The target is a putative pterin-4-alpha-carbinolamine dehydratase from Betaproteobacteria.

Target sequence: MSSSPSVPDDLSSLNCSRAAPRLSAADVARRLSFLPGWEHANDQLRKTFRFDDYYRSIGFVNALAWMANRQDHHPDLSVHYNRVVVTWSTHDAGGVTLNDCICAAKTEKLAT

Starting minibinder: QGFEFRIRWGPNGVTLEIRDKNGRRVEGELRLDDDFDFEEDFQEFRREILRQIEDDDDEEFYRFVEQFLDFIPNFLRR

The two are predicted to dock like this:
């Protein structure tokens, strides 16, 4: 068994924890293999979510804000008429933590 | 390209940064401390953001910002 205890296949079932350490690039890549469309670049996780109109984009932003508040972990957002660019990172850690991967997975559930 | 509305949530409030298609930046901070009065403080915040851009000839940008600000209260109410 690796030194990593099994992480649930569904990261969206986990909750963010305080003081999560920064992940290595290899660890991030492994987790991103389960999160299609997310990129790891510039010490951040980023994905663009596309919608039919502005109201659906804002509806997504509202749901995301509620989830982020419950997790006490918040993304940077870039909101456009028909798309929202979501960026997760952990500023205190200087990069991507497991919390960012958890929140990326939860973000996916909001976009269905 | 296009308009961009950036939101960052902190323990004491929300930071907004808005960029138009020309790179002009408008920003504001809404503090959500214990003294926060939603009807007065948010409306003042909204008015101040819109005032920063009302002299701009870009009506599309103004409408984008105005519509987005109409949704912010949903983030602030339980």

All structures and outcomes here were predicted by computation, and none was measured.

## Step 1: Position 75

With the binder's phenylalanine 75 changed to tyrosine, its predicted hold on the target stayed about the same. Phe75, in the second helix, had rested against the target's Val61, Asn62 and Ala65. Tyrosine kept Ala65 and made a backbone hydrogen bond to the target's Asn69, while binder Phe71 lost touch with target Ile58. Gains and losses may have cancelled, and the starting design remained the current lead.

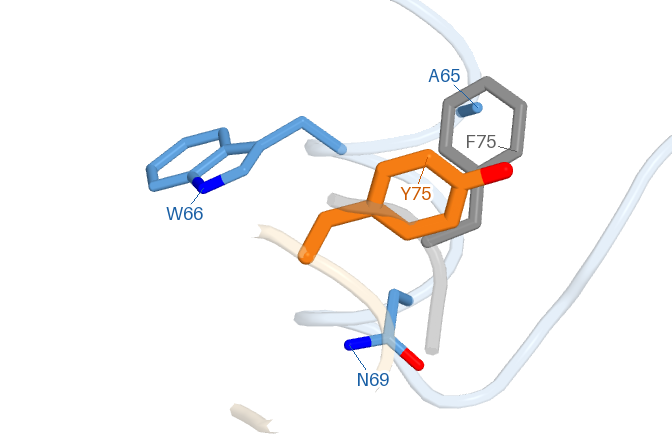
Phenylalanine 75 (gray, old binder overlaid on the new pose) to tyrosine (orange), with target Ala65, Trp66 and Asn69 in blue. The close-ups each come from a single predicted structure, whose polar contacts are dashed; the text goes by what most predictions agree on, which may be fewer bonds.

## Step 2: Position 7

Isoleucine 7 to arginine seemed to hurt predicted binding. Ile7, on the binder's first strand, had lain against the target's Leu77, and the variant could not be placed reliably on the target. A long, charged side chain was probably a poor partner for that greasy leucine. The mutation was dropped.

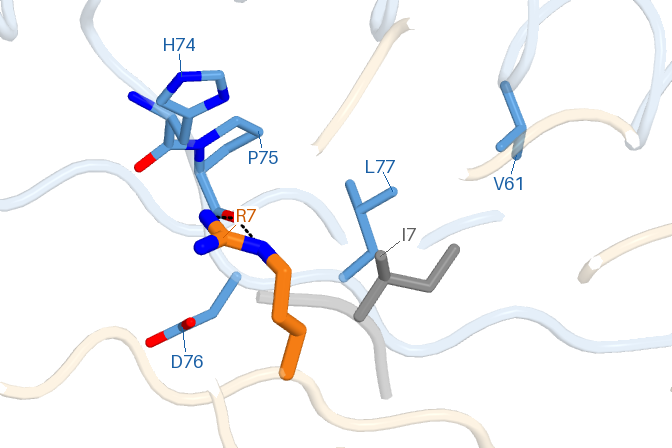
Isoleucine 7 to arginine, with target Val61, His74, Pro75, Asp76 and Leu77.

## Step 3: Position 5

The phenylalanine 5 to lysine variant was predicted to bind far less avidly than the current lead. Phe5, on the same strand, had hydrogen-bonded backbone to backbone with the target's Val79. With lysine, no dependable binding mode emerged, perhaps because a charge was costly so close to where the strands paired. It was discarded.

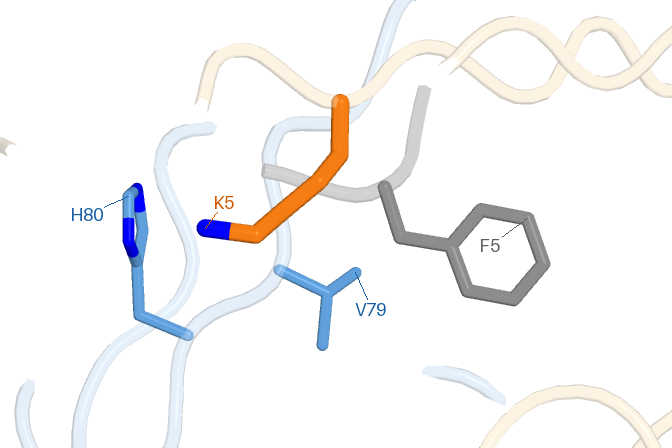
Phenylalanine 5 to lysine, overlaid on the earlier design's pose, with target Val79 and His80.

## Step 4: Position 5

Phenylalanine 5 to alanine raised the predicted affinity. Ala5 kept the main-chain pairing with the target's Val79, which evidently did not require a ring. In the second helix, binder Phe64 gained a backbone hydrogen bond to target Tyr54. Removing bulk from the strand may have let that helix settle more snugly. This variant became the current lead.

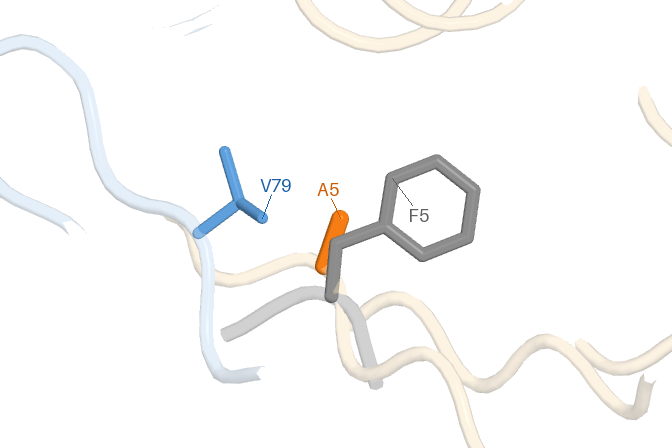
Phenylalanine 5 to alanine, with target Val79.

## Step 5: Positions 5, 67 and 78

Alanine 5 to phenylalanine, glutamine 67 to tyrosine and arginine 78 to leucine together loosened the modelled grip. Residue 5 still paired with the target's Val79. Tyr67 met the target's Tyr55 and Ile58, where glutamine had met Tyr54, and Leu78 grazed target Asn69, where arginine had made no lasting contact.

Binder Phe64 lost the hydrogen bond gained in step 4. That fitted a preference for alanine at position 5, though the other mutations may have contributed. None was kept.

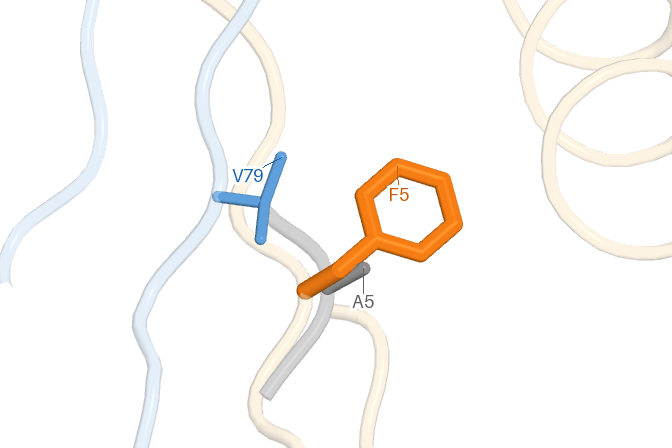
Alanine 5 to phenylalanine, with target Val79.

## Step 6: Positions 9, 71 and 73

Tryptophan 9 to tyrosine, phenylalanine 71 to tryptophan and proline 73 to glutamine appeared to harm predicted binding badly. In the lead, Trp9 touched the target's Ala65 and His74 and hydrogen-bonded to the backbone of its Pro75. Phe71 lay against target Tyr55, Ile58 and Asn62, while Pro73 had no steady partner. The variant's placement was too uncertain to interpret. A larger ring at 71 might have crowded the target's helix, but no mutation could be singled out, and all were dropped.

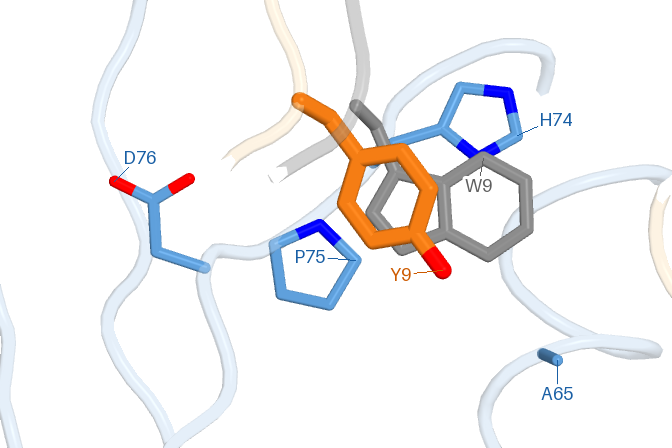
Tryptophan 9 to tyrosine, with target Ala65, His74, Pro75 and Asp76.

## Step 7: Position 9

The tryptophan 9 to glutamine variant was expected to bind less tightly than the current lead. Gln9 still touched the target's His74 and added a hydrogen bond to it, but gave up the contact with target Ala65 and the bond to target Pro75. A slim, polar side chain probably could not replace the broad face of an aromatic ring. Tryptophan stayed.

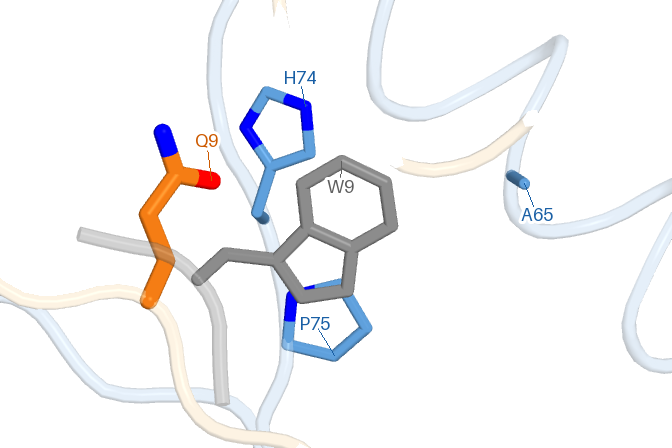
Tryptophan 9 to glutamine, with target Ala65, His74 and Pro75.

## Step 8: Positions 4, 5 and 7

Glutamate 4 to glutamine, alanine 5 to tyrosine and isoleucine 7 to histidine sharply lowered the computed affinity. Glu4 had hydrogen-bonded to the target's Ser78 and touched its His80, while Ala5 and Ile7 had paired with the backbones of target Val79 and Leu77. No trustworthy complex was found for the variant. Bulk at 5 and polarity at 7 were both plausible causes, given the earlier steps. The lead was unchanged.

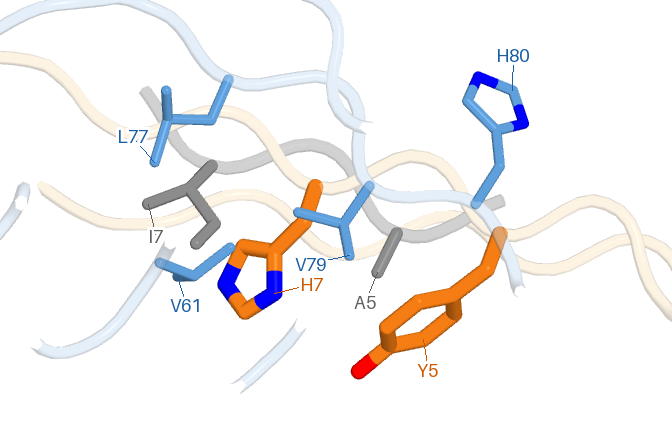
Alanine 5 to tyrosine and isoleucine 7 to histidine, with target Val61, Leu77, Val79 and His80.

## Step 9: Positions 35, 56 and 71

Aspartate 35 to arginine, aspartate 56 to leucine and phenylalanine 71 to alanine together greatly tightened the predicted hold. Neither 35, in a loop, nor 56, in the first helix, made steady contact with the target before or after. Phe71 had leaned on the target's Tyr55, Ile58 and Asn62, whereas Ala71 only brushed Val61, Asn62 and Ala65.

New contacts appeared nearby: binder Phe64 with target His80, binder Asn74 with target Ala65, and binder Phe75 with target Ala68. Losing the ring may have let the second helix reseat, although the other mutations could have acted through the binder's fold or charge. All three were carried into the new lead.

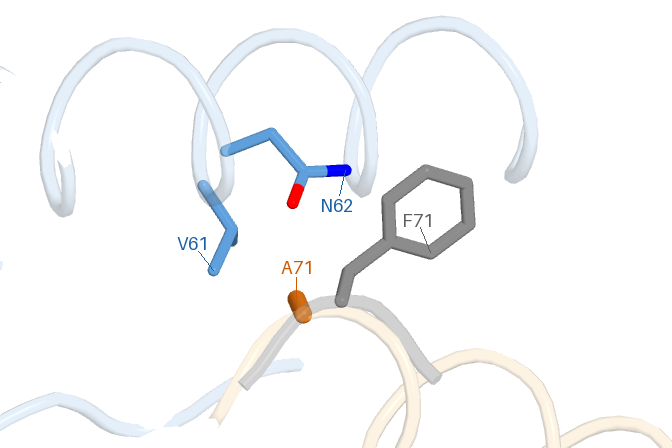
Phenylalanine 71 to alanine, the old binder overlaid on the new pose, with target Val61 and Asn62.

## Step 10: Position 64

Phenylalanine 64 to glutamate looked very damaging to predicted binding. Phe64 had nestled among the target's Tyr54, His80 and Tyr81, and glutamate held no steady contact at all. A carboxylate was presumably a poor substitute for a ring in this aromatic cluster. Binder Phe68 picked up target Ile58, but binder Arg6, Trp9 and Asn74 lost interactions with target Ser78, Asp76 and Asn62, respectively. The mutation was rejected.

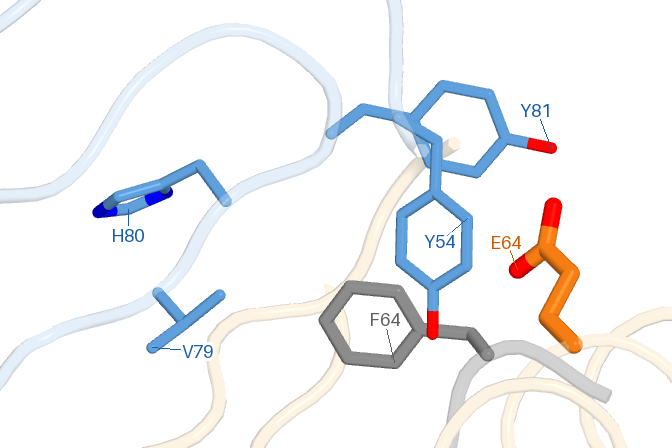
Phenylalanine 64 to glutamate, with target Tyr54, Val79, His80 and Tyr81.

## Step 11: Position 75

The phenylalanine 75 to glutamate variant was predicted to bind much more weakly than the current lead. By now Phe75 sat among the target's Ala65, Ala68, His74, Pro75 and Leu77, with a backbone hydrogen bond to that histidine. Glutamate left the binding mode unresolved. Burying a charge in this largely nonpolar pocket was probably costly, whereas tyrosine, tolerated in the starting design, had preserved the ring. Phenylalanine stayed.

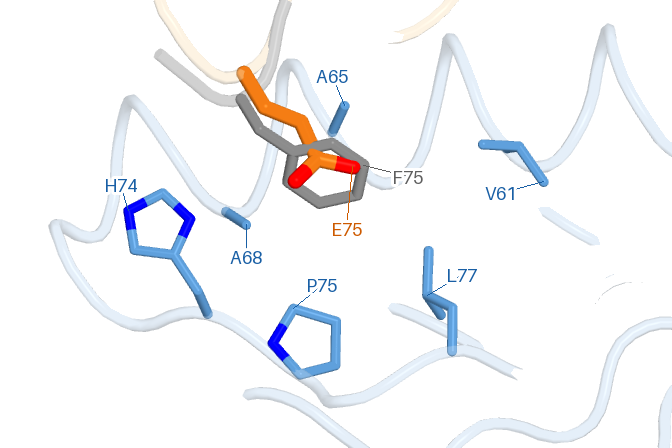
Phenylalanine 75 to glutamate, with target Val61, Ala65, Ala68, His74, Pro75 and Leu77.

## Step 12: Position 67

Glutamine 67 to aspartate roughly preserved the predicted affinity. Aspartate touched the target's Tyr54 just as glutamine had, and binder Asn74 gained a contact with target Trp66. Position 67 probably lay near the rim of the interface, where a charge could remain in water. With no clear gain, the lead kept glutamine.

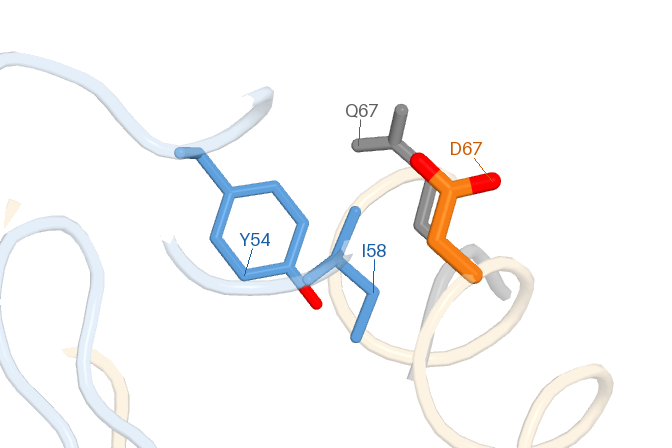
Glutamine 67 to aspartate, with target Tyr54 and Ile58.

## Step 13: Positions 1, 4 and 67

With glutamine 1 to tyrosine, glutamate 4 to methionine and glutamine 67 to tyrosine, the modelled hold slackened dramatically. Residue 1 still touched the target's Tyr81. Met4 stayed against target His80 but lacked glutamate's hydrogen bond to target Ser78. Tyr67 reached beyond the target's Tyr54 to Tyr55 and Ile58.

Farther along the helix, binder Asn74 lost target Ala65, and binder Phe75 lost target Ala68 and its bond to target His74. The larger residue at 67 may have levered the helix away, though it was never tested alone. The set was discarded.

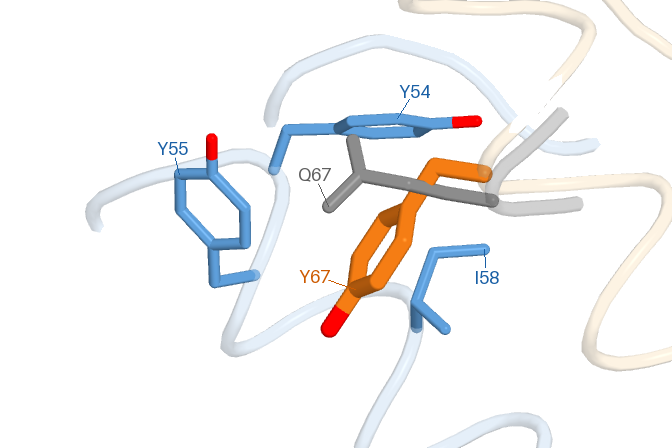
Glutamine 67 to tyrosine, with target Tyr54, Tyr55 and Ile58.

## Step 14: Positions 7, 68 and 78

Isoleucine 7 to valine, phenylalanine 68 to tryptophan and arginine 78 to histidine seemed to set predicted binding far back. In the lead, Ile7 lay against the target's Leu77, Phe68 against its Val79, and Arg78 formed a salt bridge with its Asp72. The variant had no convincing placement. Thinner packing at 7, crowding at 68 or a weakened charge pair could each have mattered. None was retained.

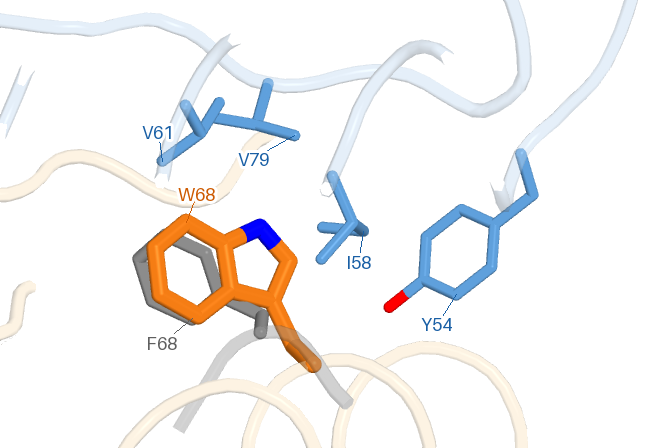
Phenylalanine 68 to tryptophan, with target Tyr54, Ile58, Val61 and Val79.

## Step 15: Position 9

The tryptophan 9 to phenylalanine variant was expected to bind about as well as the current lead. Phe9 kept the contact with the target's His74 and the backbone hydrogen bond to its Asp76. The bond to target Pro75 disappeared, while binder Phe75 gained target Val61. Set beside the glutamine result, this suggested that the ring mattered more than tryptophan's side-chain hydrogen bond. The lead stayed as it was.

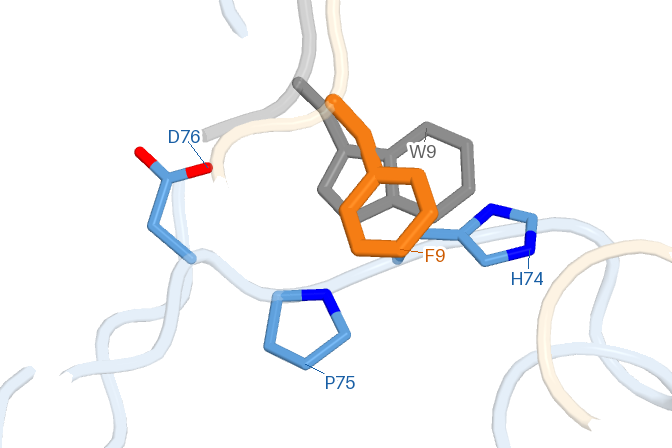
Tryptophan 9 to phenylalanine, with target His74, Pro75 and Asp76.

## Step 16: Positions 3, 5 and 78

Phenylalanine 3 to tyrosine, alanine 5 to aspartate and arginine 78 to methionine cut the predicted affinity steeply. Phe3 had only skimmed the target's Val79, His80 and Tyr81, and Ala5 had paired with that valine. The variant could not be positioned with confidence. Aspartate put a charge at 5, as lysine had, and methionine could not form Arg78's salt bridge to target Asp72, but their effects could not be separated. The mutations were dropped.

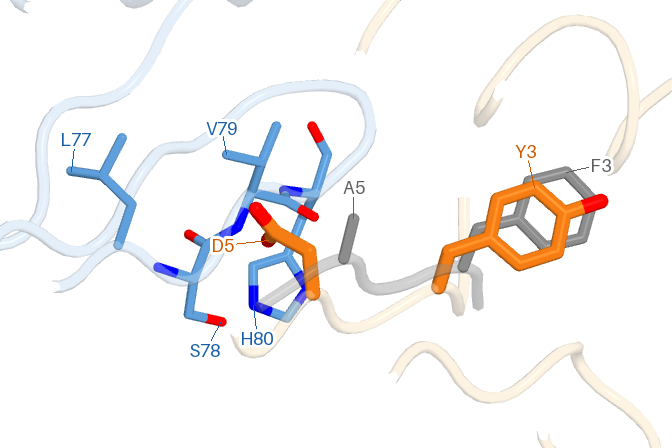
Alanine 5 to aspartate and phenylalanine 3 to tyrosine, overlaid on the earlier design's pose, with target Leu77, Ser78, Val79 and His80.

## What the predictions favor

The best design came from step 9, combining phenylalanine 5 to alanine, aspartate 35 to arginine, aspartate 56 to leucine and phenylalanine 71 to alanine. It was predicted to bind far better than the start, with a confidently modelled interface.

Final sequence: QGFEARIRWGPNGVTLEIRDKNGRRVEGELRLDDRFDFEEDFQEFRREILRQIEDLDDEEFYRFVEQFLDAIPNFLRR

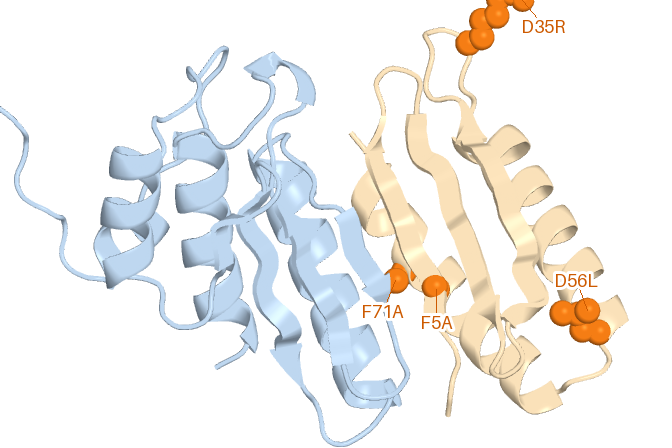
The final complex, with the target pale blue, the binder pale orange and side chains differing from the start as orange spheres.

The predictions favored a binder strand paired with the target's strand from Asp76 to Val79. That meant small, uncharged alanine at binder position 5, hydrophobic isoleucine at 7 against target Leu77, and tryptophan or phenylalanine at 9 beside target His74.

On the second helix, they favored rings at 64, within the target's aromatic cluster, and at 75, in the pocket by target Ala65 and Ala68. Position 67 accepted glutamine or aspartate. Alanine at 71 was favored only as part of a trio. Binder Glu4, Phe68 and Arg78 contacted target Ser78, Val79 and Asp72, respectively, but were never varied alone.

The clearest things to avoid were charges at 5, 7, 64 and 75, and glutamine at 9. Larger rings at 67, 68 and 71 also deserved caution, though the evidence against them came only from combined mutations.